# Reading the binding surface of VapC

The surface we are looking at belongs to VapC, a bacterial ribonuclease. It is a stretch of helices and connecting loops, where a patch of hydrophobic side chains is bordered by glutamates and arginines. An 85-residue minibinder covers it. Every structure and binding effect here comes from computation, and none from measurement.

The target's sequence: MSVFVDTNVLLRAADPGDPKHEAATRTISELLETGETLCITPQIAAEFWNVATRPVANNGLGMSIDEVRDEISRLERFFSVLPESIEVYSERKRLVAEHKVQGVKVHDARIVAAMNVHGITRIVTFNADDFRRYGSITATLPS

The starting binder: SWDDLTDEEKREAVQRMVRIMEERPPDFDEDELDEFKREVLENIDSPEEARERMLARRNFMFGILFSLLMRLLQARAAARARRRR

Computed backbone of the complex, before any changes:
């Protein structure tokens, strides 16, 4: 089966000093052990780049361009990257209208749209509460 | 845990981890998996030192691989304890 992995899990898995690093890596390793396919989107990879290159003082990972390029390459090989499509765009519009999604919460709707189009119903995320409004998916908090 | 197992049991856990990673799609960097394998096996008596060095390399795969290895070791230690009963 397939499981979607949110950016915040990837970022903490990439940061050994984060207090939730162990929970993130443990959750991913459990999914690997059970034979799950781990999925992301190009948007999630772009968000990883954004946060990873920020200074640590600004809640980033302080990665150099060379470091983040290597990490993105690893993400793209390690995860199944779900394609962008007009169907995903249309589904996102439907979800935003249906759930009256505003502002930064549109990010979560984009993820759910990709999941719905690709038939994925499970996501691991540290922001599981933000996904409760979407009845088509189950969000699990890494622990 | 690591200390409860023989060197051969530890090597077997490493081989199982490698098989899990090699058999999954999509593909991954075989050179980095080999590097992880060598680091762990060359430090078979000092797992915390190996962990510290691997995590310092800014490679998210190494944290995941180490966590997977620890899970496989724990499962083997549990199976060993059941046989003693």
């Amino acid at each position: 089966m397939s499981v979607f992995v949110d950016t915040n899990v990837l970022l903490r898995a990439a940061d050994p000093g984060d207090p939730k690093h162990e929970a993130a890596t443990r959750t991913i390793s459990e999914l690997l052990e059970t034979g799950e396919t781990l999925c992301i989107t190009p948007q999630i990879a772009a968000e990883f780049w954004n946060v990873a290159t920020r200074p640590v003082a600004n809640n980033g990972l302080g990665m150099s361009i060379d470091e983040v390029r290597d990490e993105i390459s690893r993400l793209e090989r390690f995860f199944s990257v779900l394609p962008e499509s007009i169907e995903v765009y249309s589904e996102r519009k439907r979800l935003v209208a249906e759930h009256k999604v505003q502002g930064v919460k549109v990010h979560d709707a984009r993820i759910v749209a990709a999941m719905n189009v690709h038939g994925i119903t499970r996501i691991v995320t540290f922001n599981a509460d933000d996904f409760r409004r979407y009845g088509s998916i189950t969000a699990t908090l890494p622990s | 845990s690591w200390d409860d197992l023989t060197d051969e049991e530890k090597r077997e856990a490493v081989q199982r981890m490698v098989r899990i990673m090699e058999e999954r799609p999509p593909d991954f960097d075989e050179d980095e998996l080999d590097e992880f394998k060598r680091e762990v096996l060359e430090n078979i008596d000092s797992p915390e030192e190996a962990r510290e060095r691997m995590l310092a390399r800014r490679n998210f795969m190494f944290g995941i691989l180490f966590s997977l290895l620890m899970r496989l070791l724990q499962a083997r230690a549990a199976a060993r304890a059941r046989r003693r009963r």

The binder's fourth helix lies along the patch, with its Phe60 and Ile64 against the target's Phe78. A loop following its first helix approaches that same ring. All the swaps are in the binder, and each variant is built from, and compared with, the best design so far.

## The loop beside the target's Phe78

We begin with proline 25 to valine. Per the model, this probably enhances recognition of the target. The proline makes no lasting contact, whereas the valine rests against the target's Phe78, although the binder's Pro26 lets go of target Phe78, Phe79 and Ser80. A branched hydrocarbon suits an aromatic neighbor, which may explain the gain. We carry Val25 forward.

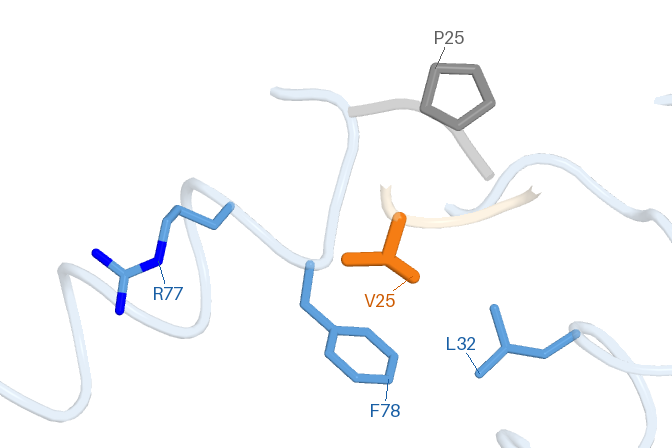
Proline 25 to valine near target Leu32, Arg77 and Phe78, with the old side chain gray, the new one orange and target residues blue. The close-ups each come from a single predicted structure, whose polar contacts are dashed; the text counts only contacts that most of the models share.

In the aspartate 27 to glycine variant, predicted recognition is essentially intact. The aspartate lies against the target's Arg77, which glycine only grazes, and the binder's Arg24 gains a hydrogen bond to the backbone of target Leu32. This side chain seems dispensable, but with nothing gained overall, the aspartate stays.

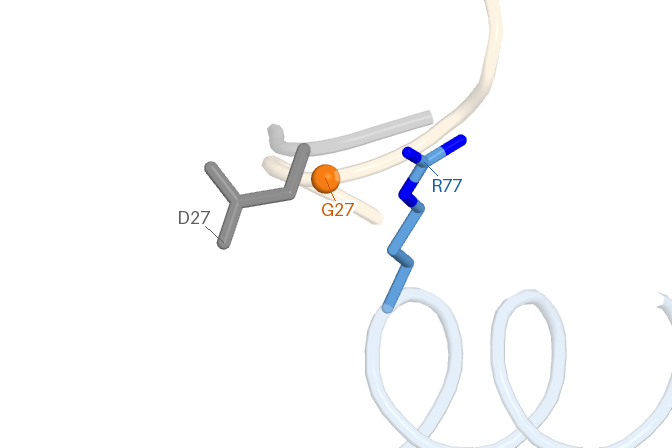
Aspartate 27 to glycine beside target Arg77.

## The fourth helix and its approach

Next come glutamate 30 to alanine, asparagine 59 to glycine and isoleucine 64 to leucine. Computationally, this binder compares very unfavorably with the best design so far. Position 30 has no steady contact either way, and leucine meets target Ile28 and Phe78 as isoleucine does. Glycine, however, gives up the asparagine's hydrogen bond and packing with target Arg74. That could matter, but we cannot separate the swaps.

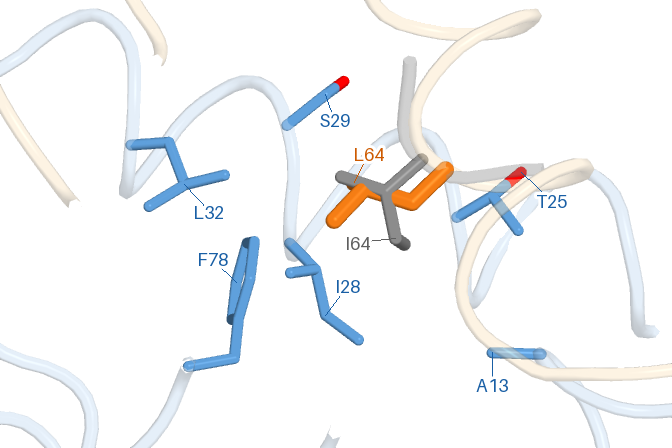
Isoleucine 64 to leucine among target Thr25, Ile28, Leu32 and Phe78.

For serine 67 to aspartate, little effect on affinity is expected. The serine hydrogen-bonds to the target's Ser29 and the backbone of Arg26. Aspartate keeps the backbone bond and takes target Thr25 as a partner in place of Ser29. One small polar group can apparently stand in for another here, and we keep the serine.

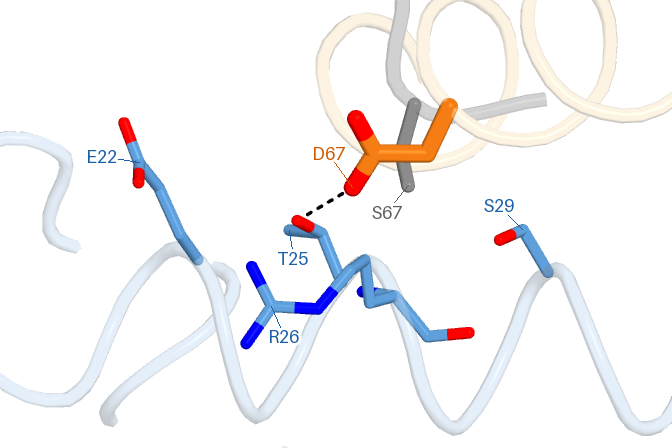
Serine 67 to aspartate near target Thr25, Arg26 and Ser29.

Arginine 58 to tryptophan is predicted to leave the binder holding the target far less tightly. The arginine forms a salt bridge with target Glu67, lies against Met63, and hydrogen-bonds to Arg74 and the backbone of Leu61. Tryptophan finds no steady partner, and the binder's Arg51 also loses its salt bridge with target Glu22. A rigid, uncharged ring seems a poor substitute for this long, positive side chain.

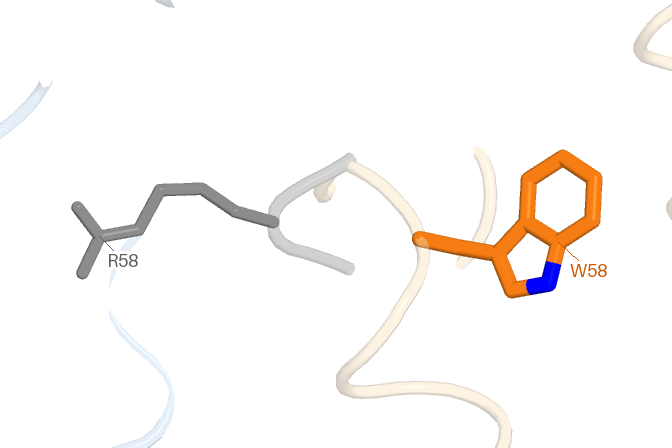
Arginine 58 to tryptophan, with no target residue near enough to draw.

Now take glutamate 32 to aspartate, leucine 55 to arginine and phenylalanine 60 to leucine. This variant seems, in the model, to bind less strongly. Aspartate preserves the salt bridge with target Arg74, and the new arginine stays against Pro16 while adding a salt bridge to Glu22. Leucine 60 still meets target Ala14, Glu71 and Leu75, but no longer reaches Phe78 or Phe79. Lost aromatic packing is a plausible cause, though it is not tested alone.

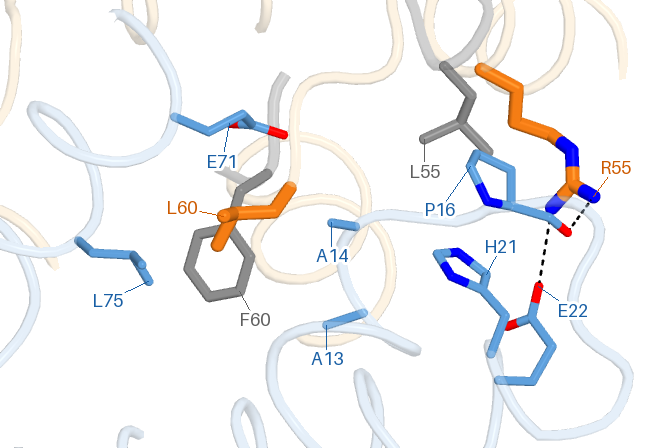
Phenylalanine 60 to leucine and leucine 55 to arginine, with target Ala14, Pro16, Glu22, Glu71 and Leu75.

According to the model, leucine 68 to arginine probably impairs recognition severely. The leucine sits against the target's Ser29 and Glu33. Arginine makes a salt bridge with Glu33 but leaves Ser29, and the binder's Met21 and Ile64 both come away from target Phe78. The new charge pair may come at the expense of hydrophobic packing nearby.

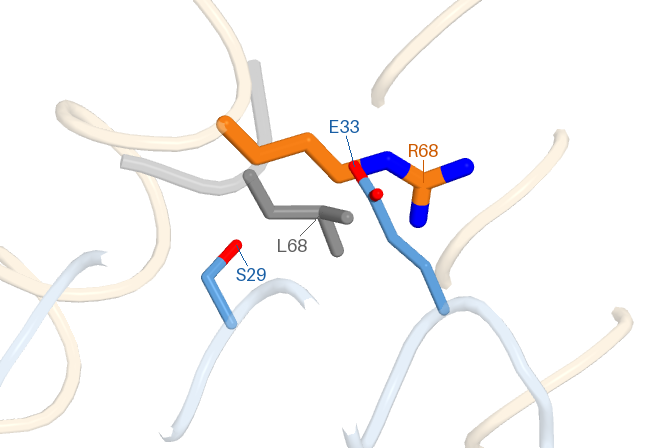
Leucine 68 to arginine beside target Ser29 and Glu33.

With aspartate 27 to glutamate, isoleucine 64 to leucine and serine 67 to isoleucine, predicted recognition is much poorer. The model cannot place this binder reliably, so we have no new contacts to read. Isoleucine cannot make the side-chain hydrogen bonds that serine or aspartate offers at position 67, but any of these swaps could be responsible.

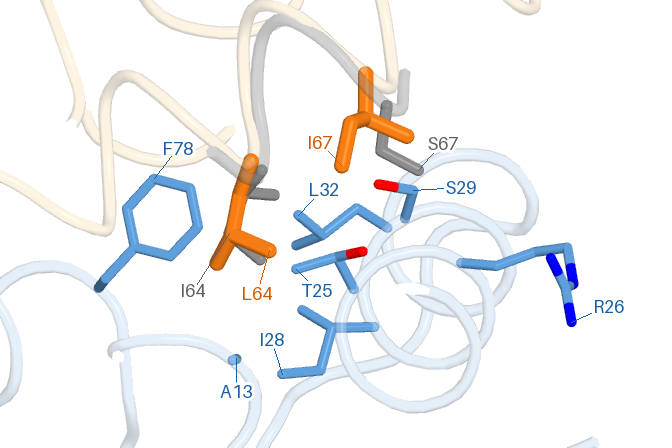
Isoleucine 64 to leucine and serine 67 to isoleucine, near target Thr25, Arg26, Ile28, Ser29 and Phe78.

## The charged border and the hydrophobic patch

The binder carrying glutamate 32 to arginine is computed to bind less favorably than the best design so far. The glutamate forms a salt bridge with the target's Arg74, and the swap puts a positive charge next to that arginine instead. Attraction turning to repulsion is the natural reading.

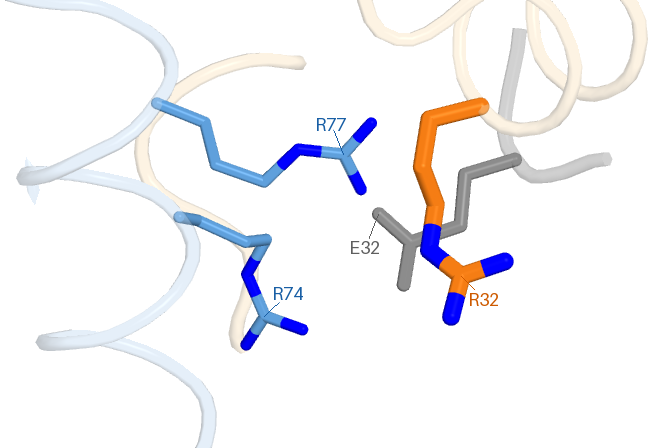
Glutamate 32 to arginine near target Arg74 and Arg77.

Consider phenylalanine 28 to glutamine, arginine 58 to tryptophan and isoleucine 64 to histidine. Their expected effect on affinity is strongly detrimental, and no dependable binding arrangement emerges. The original phenylalanine only brushes target Arg77, while the isoleucine meets Ile28 and Phe78. We have seen the tryptophan do badly alone, so this result says little about the other swaps.

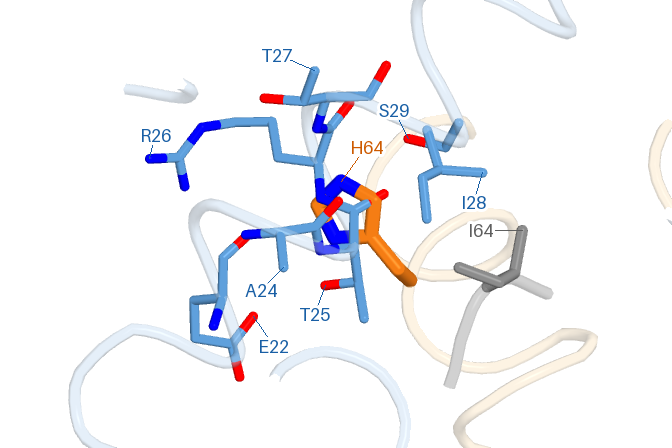
Isoleucine 64 to histidine, overlaid on the earlier design's pose, near target Thr25, Ile28 and Ser29.

Leucine 68 to histidine probably leaves the binder much more loosely bound, the model suggests. Histidine touches target Ser29 and Glu33 just as leucine does, so its own contacts don't explain the drop. Elsewhere, the binder's Ser67 loses its hydrogen bond to target Ser29, and its Met21 leaves Phe78. As with arginine, a polar replacement may unsettle the surrounding fit.

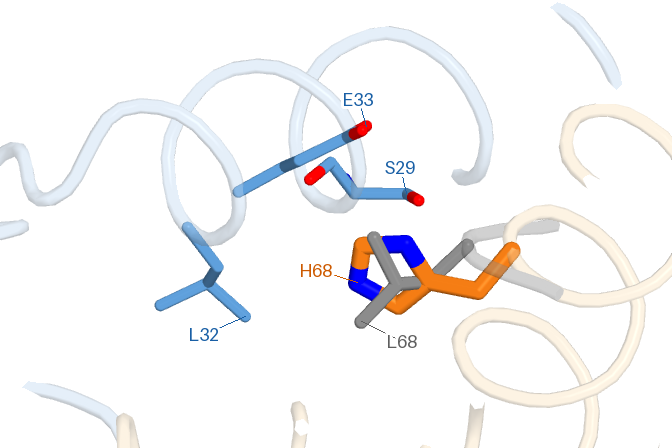
Leucine 68 to histidine beside target Ser29, Leu32 and Glu33.

What about isoleucine 64 to histidine by itself? It appears from the prediction to bind far less strongly than the best design so far. The isoleucine nestles against target Ile28 and Phe78, and with histidine the model finds no trustworthy pose. Presumably a flat, polar ring fits badly between these hydrophobic side chains.

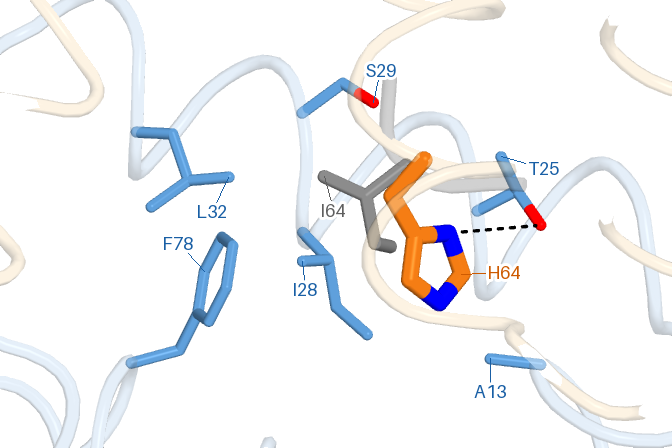
Isoleucine 64 to histidine among target Thr25, Ile28, Leu32 and Phe78.

## The first helix and the face of the fourth

Per the model, combining arginine 24 to tryptophan, leucine 68 to phenylalanine and leucine 72 to isoleucine probably impairs recognition greatly. Tryptophan keeps the arginine's contact with target Leu32 but trades Gly35 for Glu33. Position 72 loses a faint touch on Glu33, and phenylalanine 68 loses Ser29. This fits a preference for leucine at 68, without isolating it.

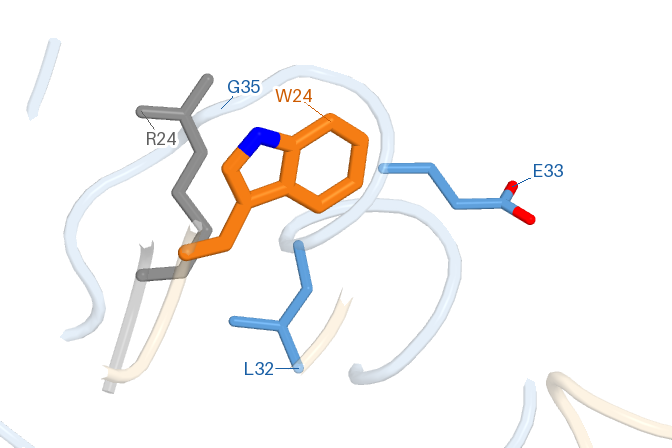
Arginine 24 to tryptophan near target Leu32, Glu33 and Gly35.

In the variant with isoleucine 20 to alanine, arginine 51 to tyrosine and phenylalanine 60 to tyrosine, modelled recognition is far poorer, and the pose is uncertain. Alanine shortens a side chain that rests on target Glu33, and tyrosine 51 lacks the charge that pairs with Glu22. Tyrosine 60 adds a hydroxyl to a ring in largely hydrophobic surroundings. Each could contribute.

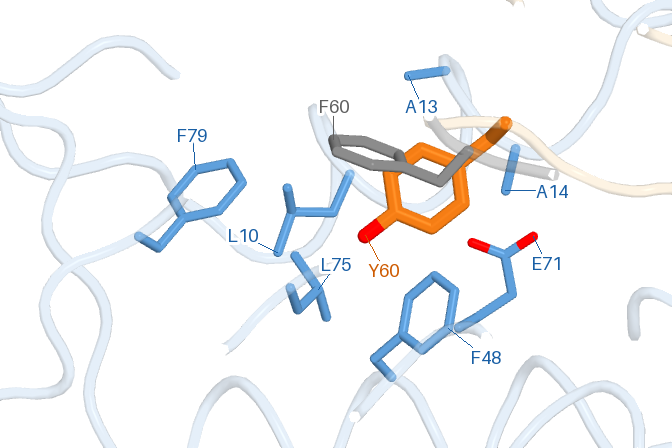
Phenylalanine 60 to tyrosine among target Leu10, Ala14, Leu75 and Phe79.

Then we have leucine 55 to tyrosine, isoleucine 64 to leucine and arginine 71 to lysine. Computationally, this binder fares far worse than the best design so far. Yet tyrosine keeps target Pro16 and adds a hydrogen bond to His21, leucine keeps Ile28 and Phe78, and lysine pairs with Glu30 and Glu33. The binder's Ser67 loses its bond to target Ser29, but the contacts hardly explain so large a fall. Every variant with leucine 64 does badly, though always alongside other swaps.

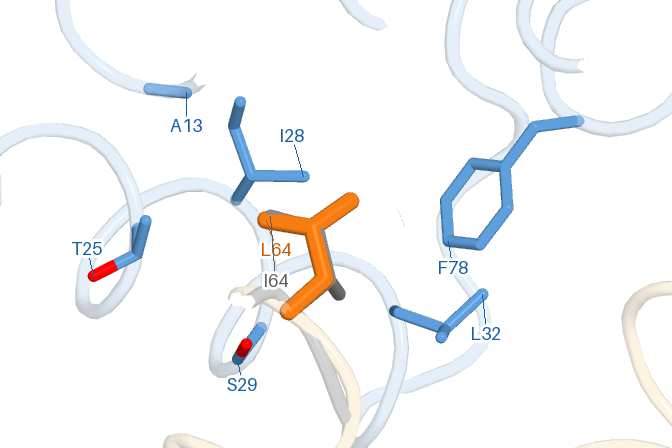
Isoleucine 64 to leucine near target Ala13, Thr25, Ile28 and Phe78.

For arginine 24 to asparagine, phenylalanine 28 to valine and glycine 63 to tyrosine, the expected effect on affinity is beneficial. Asparagine stays against target Gly35 and replaces the arginine's packing on Leu32 with a hydrogen bond to its backbone. Valine's backbone bonds to target Arg77, which the phenylalanine only skims. Where glycine scarcely reaches target Thr25, tyrosine spreads across Ala14, Pro16 and His21. The binder's Pro26 also returns to target Phe78, Phe79 and Ser80. Covering unused surface with a ring plausibly helps, but the credit belongs to the set, and we carry all three forward.

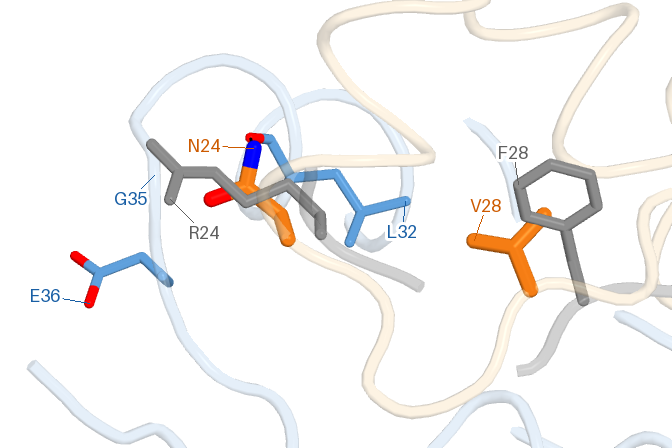
Arginine 24 to asparagine and phenylalanine 28 to valine, with target Leu32, Gly35 and Glu36.

Arginine 76 to lysine is predicted to leave the binder holding on about as tightly. Neither side chain makes steady contact with the target, and the charge is unchanged, which probably explains the indifference. The arginine stays.

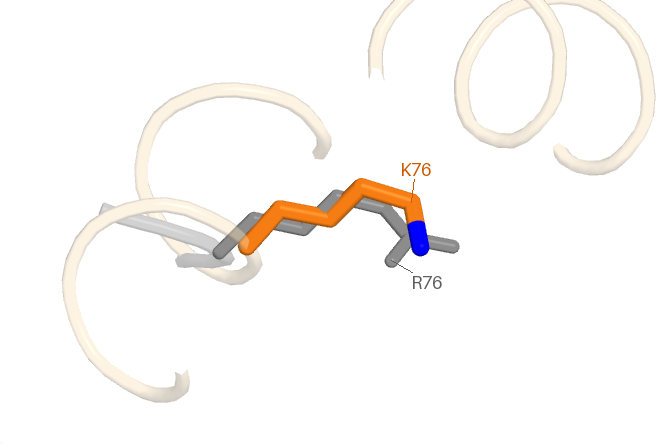
Arginine 76 to lysine, with no target residue close enough to show.

## What this surface asks of a binder

The best design overall carries Asn24, Val25, Val28 and Tyr63. It is predicted to bind far better than the starting binder, with a confidently modelled interface.

Its sequence: SWDDLTDEEKREAVQRMVRIMEENVPDVDEDELDEFKREVLENIDSPEEARERMLARRNFMFYILFSLLMRLLQARAAARARRRR

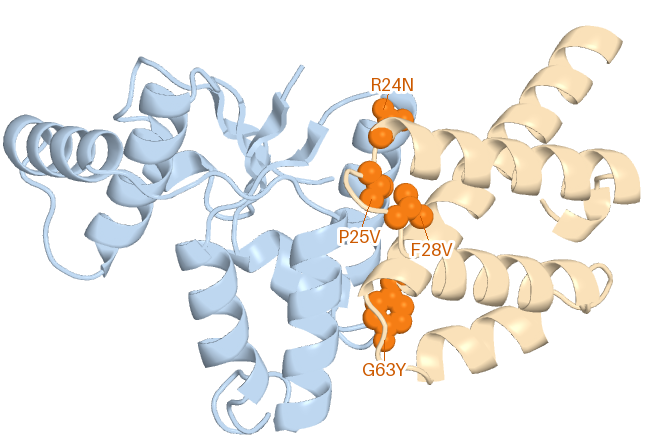
The final complex, with the target pale blue, the binder pale orange and side chains that differ from the start as orange spheres.

The predictions favor a hydrophobic center around the target's Phe78, supplied by the binder's Met21, Val25, Pro26, Phe60, Met61 and Ile64. Valine at 25 is the only improvement shown in isolation. They favor keeping isoleucine at 64 and leucine at 68, and, on evidence from combined swaps, phenylalanine at 60. Tyrosine at 63 extends the covered surface, and is favored together with asparagine at 24 and valine at 28.

Around that center, they favor complementary charges: the binder's Arg58 against target Glu67, and an acid at binder position 32 against target Arg74. Position 67 of the binder accepts a small hydrogen-bonding side chain, while 27 and 76 tolerate the swaps tried there alone.

They disfavor histidine at binder position 64, arginine or histidine at 68, tryptophan at 58 and a positive charge at 32. On this surface, even a new salt bridge can accompany weaker predicted binding when the packing beside it comes loose.